# Antibody Fv variants against Protein YffB

The target is Protein YffB: MVTLYGIKNCDTMKKAWSWLDAHEISYTFHDYRVSGIDKPKLEAWCRELGWEKVLNKGSTTFRELPEADRQGLDEKKAIALMLAQPTMIKRPVLDLGDRRILAFKPDVYAAAFSRAR

The starting Fv, with heavy (H:) and light (L:) chains each numbered sequentially: VH: QVQLVQSGAEVKKPGSSVKVSCKASGYDFEFLTLHWVRQAPGQGLEWMGIILVIIGTIYYNQRFKGRVTITADESTSTAYMELSSLRSEDTAVYYCARHEKGKTRIEYWGQGTLVTVSS VL: DIVMTQTPLSLSVTPGQPASISCRSSQSLLNVLGRTNLHWYLQKPGQSPQLLIYKVSNRLSGVPDRFSGSGSGTDFTLKISRVEAEDVGVYYCMQVLEFPRTFGQGTKLEIK

Structure prediction before any mutation:
Amino acid sequence: MVTLYGIKNCDTMKKAWSWLDAHEISYTFHDYRVSGIDKPKLEAWCRELGWEKVLNKGSTTFRELPEADRQGLDEKKAIALMLAQPTMIKRPVLDLGDRRILAFKPDVYAAAFSRAR
Amino acid sequence: QVQLVQSGAEVKKPGSSVKVSCKASGYDFEFLTLHWVRQAPGQGLEWMGIILVIIGTIYYNQRFKGRVTITADESTSTAYMELSSLRSEDTAVYYCARHEKGKTRIEYWGQGTLVTVSS
Amino acid sequence: DIVMTQTPLSLSVTPGQPASISCRSSQSLLNVLGRTNLHWYLQKPGQSPQLLIYKVSNRLSGVPDRFSGSGSGTDFTLKISRVEAEDVGVYYCMQVLEFPRTFGQGTKLEIK
């Protein structure tokens, strides 16, 4: 099962969809704005990838937080922020079942679906 | 309702080029993943290439070795396939075809454009 | 390039009788996610190709249940349980595992 996480009206999401469709890779789309994200899943992502990579400090949502909320970041605080406002989670996240890929790059996606020959 | 409308039939001389257009309507063009497929008279289907408009990526069938150029014009919602250095063997019906939005398979085909190459 | 080989290249079938078309690929069409990347198309006389069955066995909406697909690895079969007059045309298998996409040669189905 392949799941693509993110936000519906984002250019990088559209690029990821187009790539997956063209390469005939079936996926389920999970919209953070519609369904949020469950805490155990986000915790697992942070263990796998590191909270620093999962948290999108470049998002408008993060930049508009009060200064106190942006300071003293650690995994626990980052998870709390992302649960409260999932638009601060990196997008897209490509969930392959056994691992996650952050962001969209055509060569990274190509390698992820390439068979060892 | 999605439609792919192709340009009309063309008669070309050997050595010239042809540019076939494919206009997509009822479709968000930035999501266009468009294939080009040809069929010589009485023969099977031959895949020529694909364009992923929003990424700007194009994959070509190397059999055509640089004779094919696929492009898209977002302002007119139109994709193009240009085949250069035409030979009589290039006489064929040329199709554009695309995926349904969010689907991983080709479901929609243009009506086809007959290109005849003769002296 | 993955070579797709169809047999037979031509079929003549009495209406109401079954038909079977074989498609073989030069290498496995199983992708890294465990999906098999093989589609079947029908091109009726004078028409553009139309999708019938995707990913080996999934009928596209509106395709009659007399059409069924099966197979795995490199060997695939399209079956029509009872051929009707509207089924005439050329059937193509297509691999979608890698670029370039490749089709089988086609199997022409005729009545009689």
């Amino acid at each position: 099962m392949v799941t693509l996480y993110g936000i519906k009206n984002c250019d990088t999401m559209k690029k990821a969809w187009s790539w997956l469709d063209a390469h005939e890779i079936s996926y389920t789309f999970h919209d953070y704005r519609v369904s949020g994200i469950d805490k155990p899943k986000l915790e697992a992502w942070c263990r796998e990838l590191g909270w620093e990579k999962v948290l999108n400090k470049g998002s408008t949502t993060f930049r508009e937080l009060p200064e106190a909320d942006r300071q003293g970041l650690d995994e626990k605080k980052a998870i709390a922020l992302m649960l409260a406002q999932p638009t601060m989670i990196k997008r897209p996240v490509l969930d392959l079942g056994d691992r996650r890929i952050l962001a969209f790059k055509p060569d990274v996606y190509a390698a992820a679906f390439s068979r060892a020959r | 309702q999605v439609q792919l409308v192709q340009s009309g039939a063309e008669v070309k001389k050997p050595g010239s080029s042809v540019k076939v257009s494919c206009k997509a309507s009822g479709y968000d063009f930035e999501f266009l993943t468009l294939h080009w497929v040809r069929q010589a008279p009485g023969q099977g289907l031959e895949w020529m290439g694909i364009i992923l408009v929003i990424i700007g990526t194009i994959y070509y069938n190397q059999r055509f070795k640089g004779r094919v150029t696929i492009t898209a014009d977002e302002s007119t919602s139109t994709a193009y396939m240009e085949l250069s250095s035409l030979r009589s063997e290039d006489t064929a019906v040329y199709y554009c075809a695309r995926h349904e939005k969010g689907k991983t398979r080709i479901e929609y085909w243009g009506q086809g454009t007959l290109v005849t190459v003769s002296s | 390039d993955i070579v797709m080989t169809q047999t037979p290249l031509s079929l003549s079938v009495t209406p109401g009788q079954p038909a079977s078309i074989s498609c073989r690929s030069s290498q496995s069409l199983l992708n890294v996610l465990g999906r098999t990347n093989l589609h079947w198309y029908l091109q009726k006389p004078g028409q553009s190709p139309q999708l019938l069955i995707y990913k080996v066995s999934n009928r596209l909406s509106g395709v009659p249940d007399r059409f069924s697909g099966s197979g795995s690895g490199t060997d695939f079969t399209l079956k029509i349980s009872r051929v009707e007059a509207e089924d005439v045309g050329v059937y193509y298998c297509m691999q979608v595992l890698e670029f370039p996409r490749t089709f089988g040669q086609g199997t022409k189905l005729e009545i009689k």

All structures and binding effects described here are computed predictions, and none has been measured.

## CDR-L3 and CDR-H1 around target residues 18 to 24

Step 1. Once L:V96S is made, the binder is predicted to grip the target more loosely than the starting design does. L:V96, in CDR-L3, rests against target E24, whereas the serine cannot be placed with confidence. Losing the valine's nonpolar surface may be the cost. The start remains the running best.

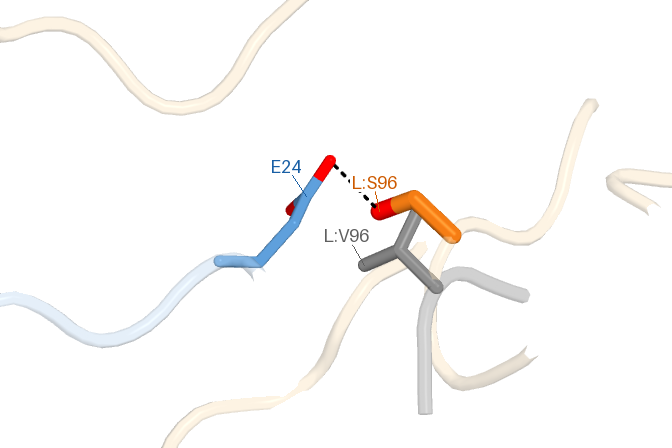
L:V96S beside target E24, with the old side chain in gray, the new one in orange and the target in blue. Throughout, dashed lines are the polar contacts of just the one model drawn; the text counts only contacts that most of the models share.

Step 2. The H:T33I variant's predicted engagement with the target intensifies greatly. In CDR-H1, H:T33 hydrogen-bonds to target S18 and touches A22. Isoleucine gives up that bond but lies across S18, D21 and A22 on the target helix. Elsewhere, H:H99 meets target A22 and H:T104 meets D21, while L:Q27 loses its hydrogen bond to target R117. Broader nonpolar coverage of the helix seems to outweigh the lost bonds. H:T33I is carried forward.

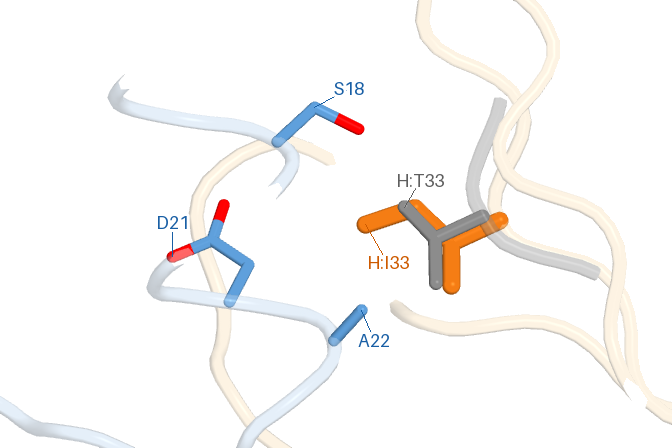
H:T33I with target S18, D21 and A22.

Step 3. The L:R101Y variant is predicted to be a weaker binder than the running best. Tyrosine keeps this CDR-L3 position's hydrogen bond to the target A22 backbone and adds contact with E24. Around it, H:T104 shifts from target D21 to I25, L:H39 stops packing against target E24, and L:N37 bonds to the E24 backbone. The rearrangement, or the loss of positive charge near an acidic residue, may be responsible. Arginine stays.

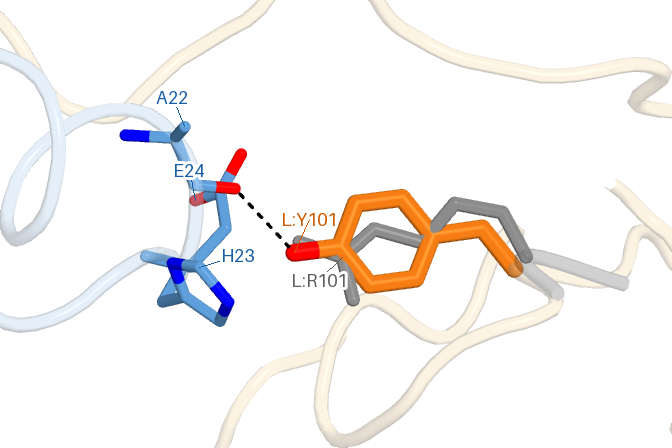
L:R101Y with target A22, H23 and E24.

## The light chain near the target's C-terminus

Step 4. With L:L97S, the binder is expected to hold the target more loosely than the running best does. Neither residue makes a steady target contact from this CDR-L3 position. L:K55 moves its hydrogen bond from the target E24 backbone to S26, and L:N37 bonds to that backbone instead. These exchanges do not clearly explain the decline. Leucine is kept.

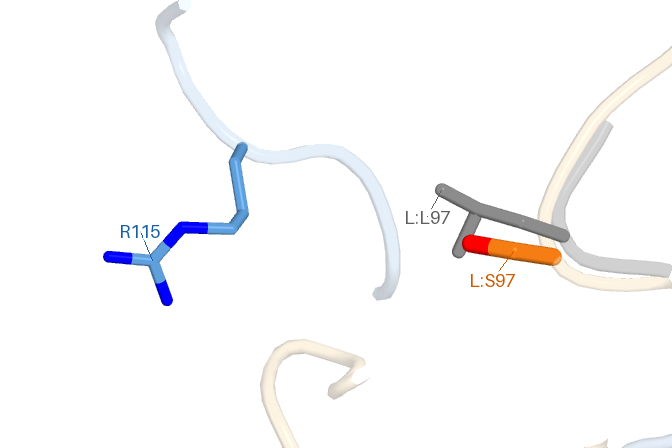
L:L97S with target R115.

Step 5. The L:V32E variant's modelled engagement with the target fades. L:V32, in CDR-L1, sits against target F113 and R115. Glutamate keeps F113, leaves R115, and reaches target S114 and A116, hydrogen-bonding to the latter's backbone. It forms no salt bridge with R115, so an unpaired charge beside an aromatic ring may cost more than the new bond returns. Valine stays.

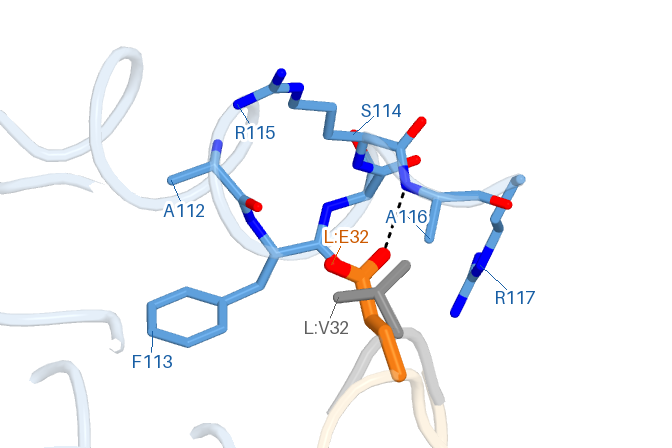
L:V32E with target residues A112 through R117.

## CDR-H1 at target K14 and CDR-L3 at target E24

Step 6. The H:F31L variant is computed to be a stronger binder than the running best. Both side chains lean on target K14 from CDR-H1. The only other change brings H:E30 close to the like-charged target D11, which would not ordinarily help. Leucine may fit the lysine's aliphatic stem better, but the contacts do not account for the gain. H:F31L joins H:T33I in the running best.

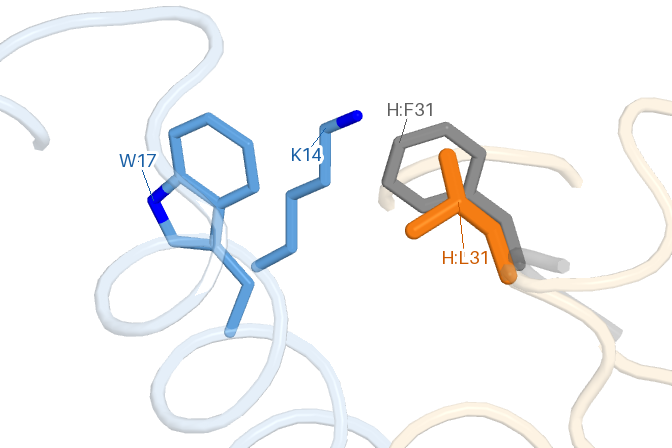
H:F31L with target K14 and W17.

Step 7. Once L:V96N is made, the predicted grip is looser than that of the running best. Asparagine keeps the contact with target E24 and adds a hydrogen bond, and L:N37 also engages E24. However, L:K55 loses both its salt bridge and its backbone hydrogen bond to E24, turning to target S26, and H:H99 leaves target A22. The new polar contacts appear to displace more useful ones. The replacement is dropped.

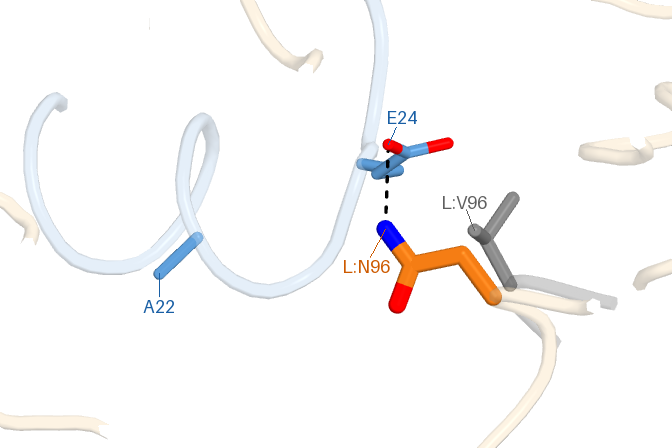
L:V96N with target A22 and E24.

## CDR-H3 and CDR-L1 at the rim

Step 8. The H:G102N variant's engagement with the target is predicted to remain steady. In CDR-H3, glycine only grazes target D21, and asparagine merely brushes W17 and D21. The added amide seems to find no firm partner, and the running best keeps glycine.

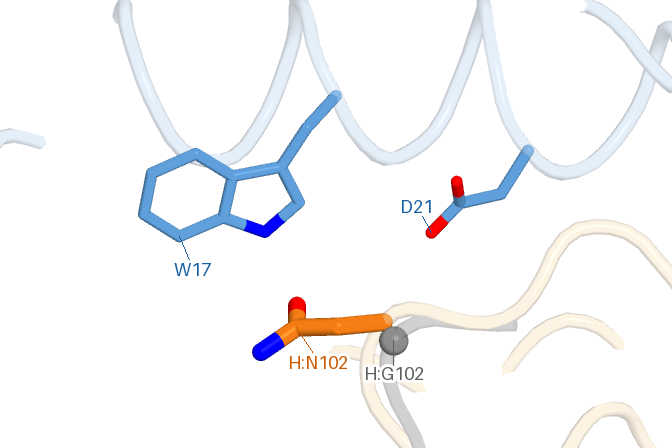
H:G102N with target W17 and D21.

Step 9. The L:R35L variant is about level with the running best in predicted binding. Arginine and leucine each make only glancing contact with target S26, which suggests that charge matters little at this CDR-L1 position. Arginine is retained.

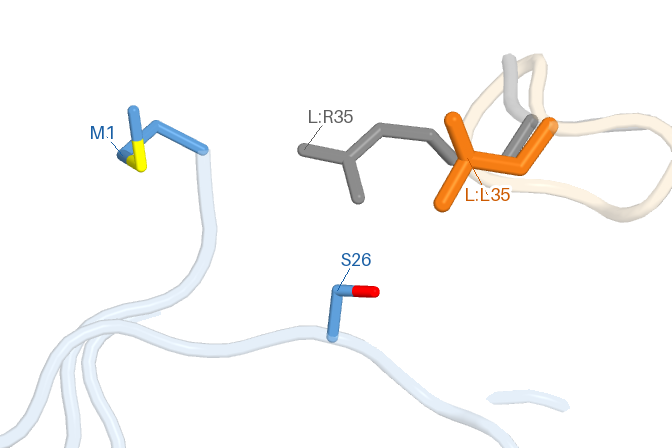
L:R35L with target M1 and S26.

## Both chains along the target helices and the E24 loop

Step 10. With H:I33V, the binder is expected to grip the target more loosely than the running best does. Valine still covers target S18 and A22 but, one carbon shorter, no longer reaches D21. H:I50 gains contact with target A22 and H:H99 bonds to the target D21 backbone, without making up the difference. Threonine also misses D21, so reach probably contributes to isoleucine's advantage. Isoleucine stays.

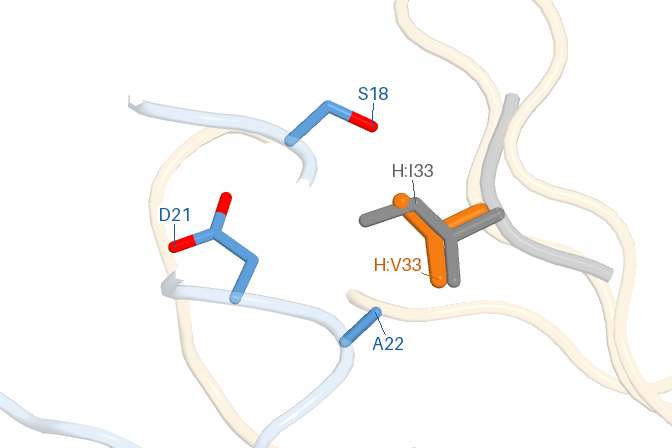
H:I33V with target S18, D21 and A22.

Step 11. The H:T57E variant's computed engagement with the target intensifies. H:T57, in CDR-H2, has no lasting target contact, while the longer glutamate reaches target P106. No salt bridge appears, so the benefit plausibly comes from its methylene groups meeting the proline ring. H:T57E is carried forward with H:F31L/H:T33I.

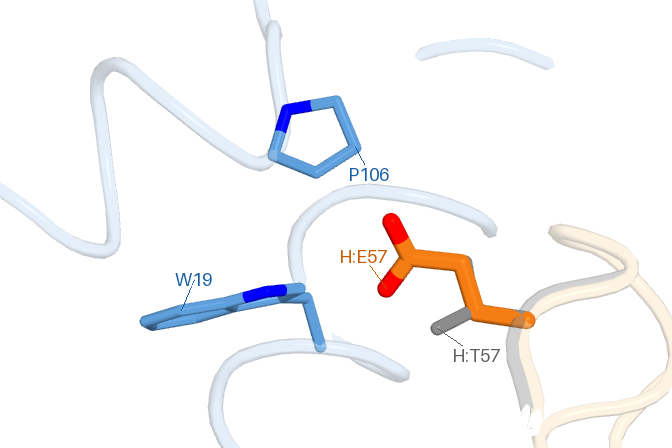
H:T57E with target W19 and P106.

Step 12. The L:V96Y variant is predicted to be a much weaker binder than the running best. Tyrosine still touches target E24, and L:N37 now does too. As with asparagine, H:H99 loses target A22 and L:K55 trades the target E24 backbone for S26. The large ring probably crowds the site. Serine, asparagine and tyrosine all fall short, suggesting a preference for something compact and nonpolar. Valine is kept.

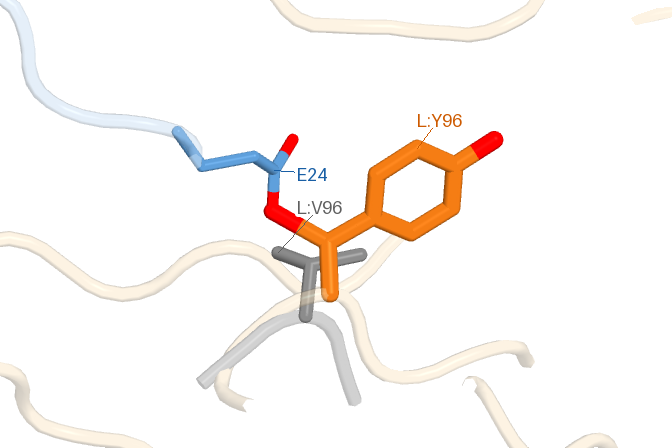
L:V96Y with target E24.

## CDR-H2 near target W19, F104 and P106

Step 13. Once H:L52S is made, the modelled grip is looser than that of the running best. Leucine lies against target W19 and A22, whereas serine only skims S18. H:I55 also loses target F104 and H:E57 loses P106, although H:I50 picks up target A22 and H:I55 picks up S18. Leucine seems both to fill a hydrophobic patch and to position its neighbours, and it is retained.

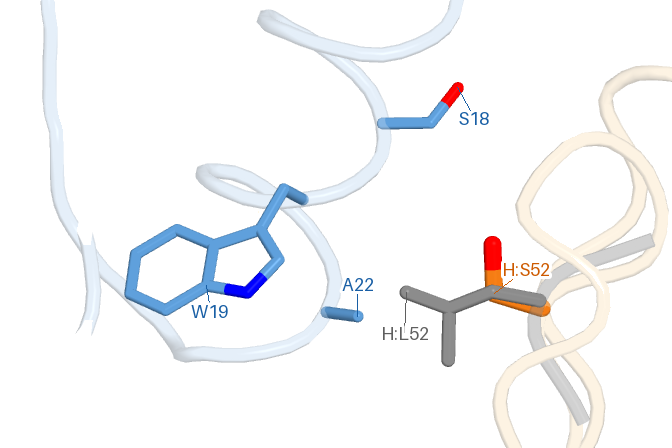
H:L52S with target S18, W19 and A22.

Step 14. The H:E57F variant's engagement with the target is predicted to fade. Phenylalanine gives up target P106 without finding another steady partner, and H:Y59 no longer rests on target H23. Neither the short threonine nor this rigid ring holds P106, so flexible reach may matter more than hydrophobicity. Glutamate stays.

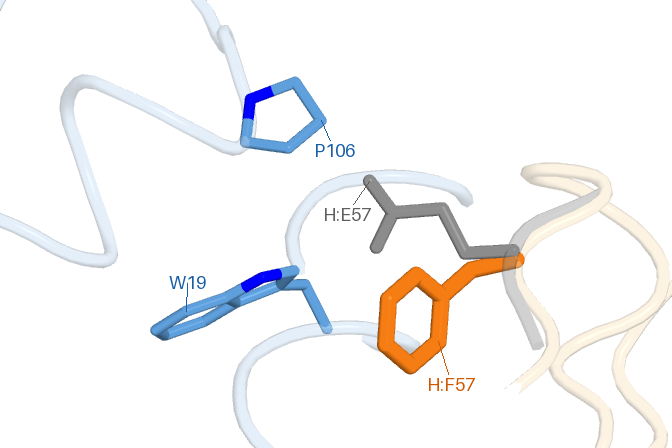
H:E57F with target W19 and P106.

Step 15. The H:I55D variant is expected to bind about as well as the running best. Isoleucine touches target K15, W19 and F104. Aspartate keeps only K15, while H:I50 gains target A22. That gain, or a negative charge near the lysine, might offset the lost aromatic contacts, though no salt bridge is seen. The running best keeps isoleucine.

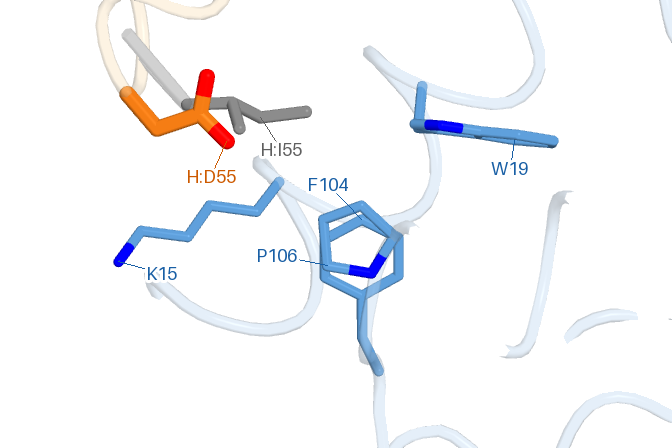
H:I55D with target K15, W19, F104 and P106.

## The whole interface

The best design overall carries H:F31L/H:T33I/H:T57E. Its interface is modelled with confidence, and it is predicted to bind far more strongly than the start.

Its sequence: VH: QVQLVQSGAEVKKPGSSVKVSCKASGYDFELLILHWVRQAPGQGLEWMGIILVIIGEIYYNQRFKGRVTITADESTSTAYMELSSLRSEDTAVYYCARHEKGKTRIEYWGQGTLVTVSS VL: DIVMTQTPLSLSVTPGQPASISCRSSQSLLNVLGRTNLHWYLQKPGQSPQLLIYKVSNRLSGVPDRFSGSGSGTDFTLKISRVEAEDVGVYYCMQVLEFPRTFGQGTKLEIK

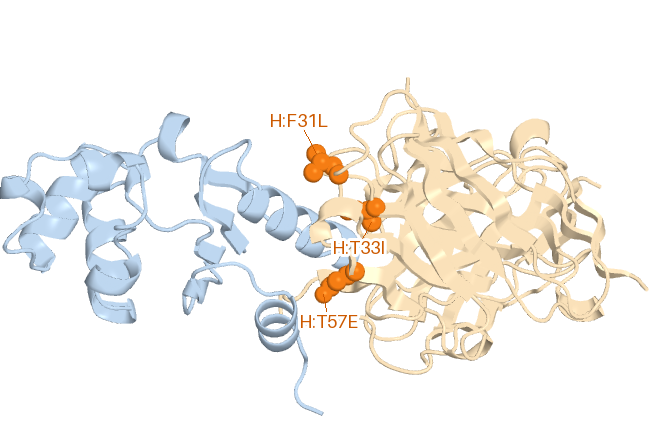
The final complex, with the target in pale blue, the binder in pale orange and the side chains of H:F31L/H:T33I/H:T57E as orange spheres.

The predictions favor aliphatic side chains along the target helix from K14 to A22. Isoleucine at H:33 spans target S18, D21 and A22, leucine at H:52 covers W19 and A22, and leucine is preferred to phenylalanine at H:31, beside target K14. At H:57, a long, flexible glutamate reaches target P106.

On the light chain, they favor a compact valine at L:96 against target E24, with the hydrogen bonds from L:H39 and L:K55 to that residue left intact. They also favor arginine at L:101 by the target A22 backbone, valine at L:32 against target F113 and R115, and leucine at L:97 despite its lack of steady contact.

The predictions argue against shortening H:33 or H:52, putting polar or bulky residues at L:96, placing glutamate at L:32, and using aromatic rings at H:57 or L:101. H:55, H:102 and L:35 each tolerate the one replacement tried, without gain. An extra hydrogen bond is not enough on this surface, since the variants that add one while disturbing existing contacts are predicted to bind more weakly.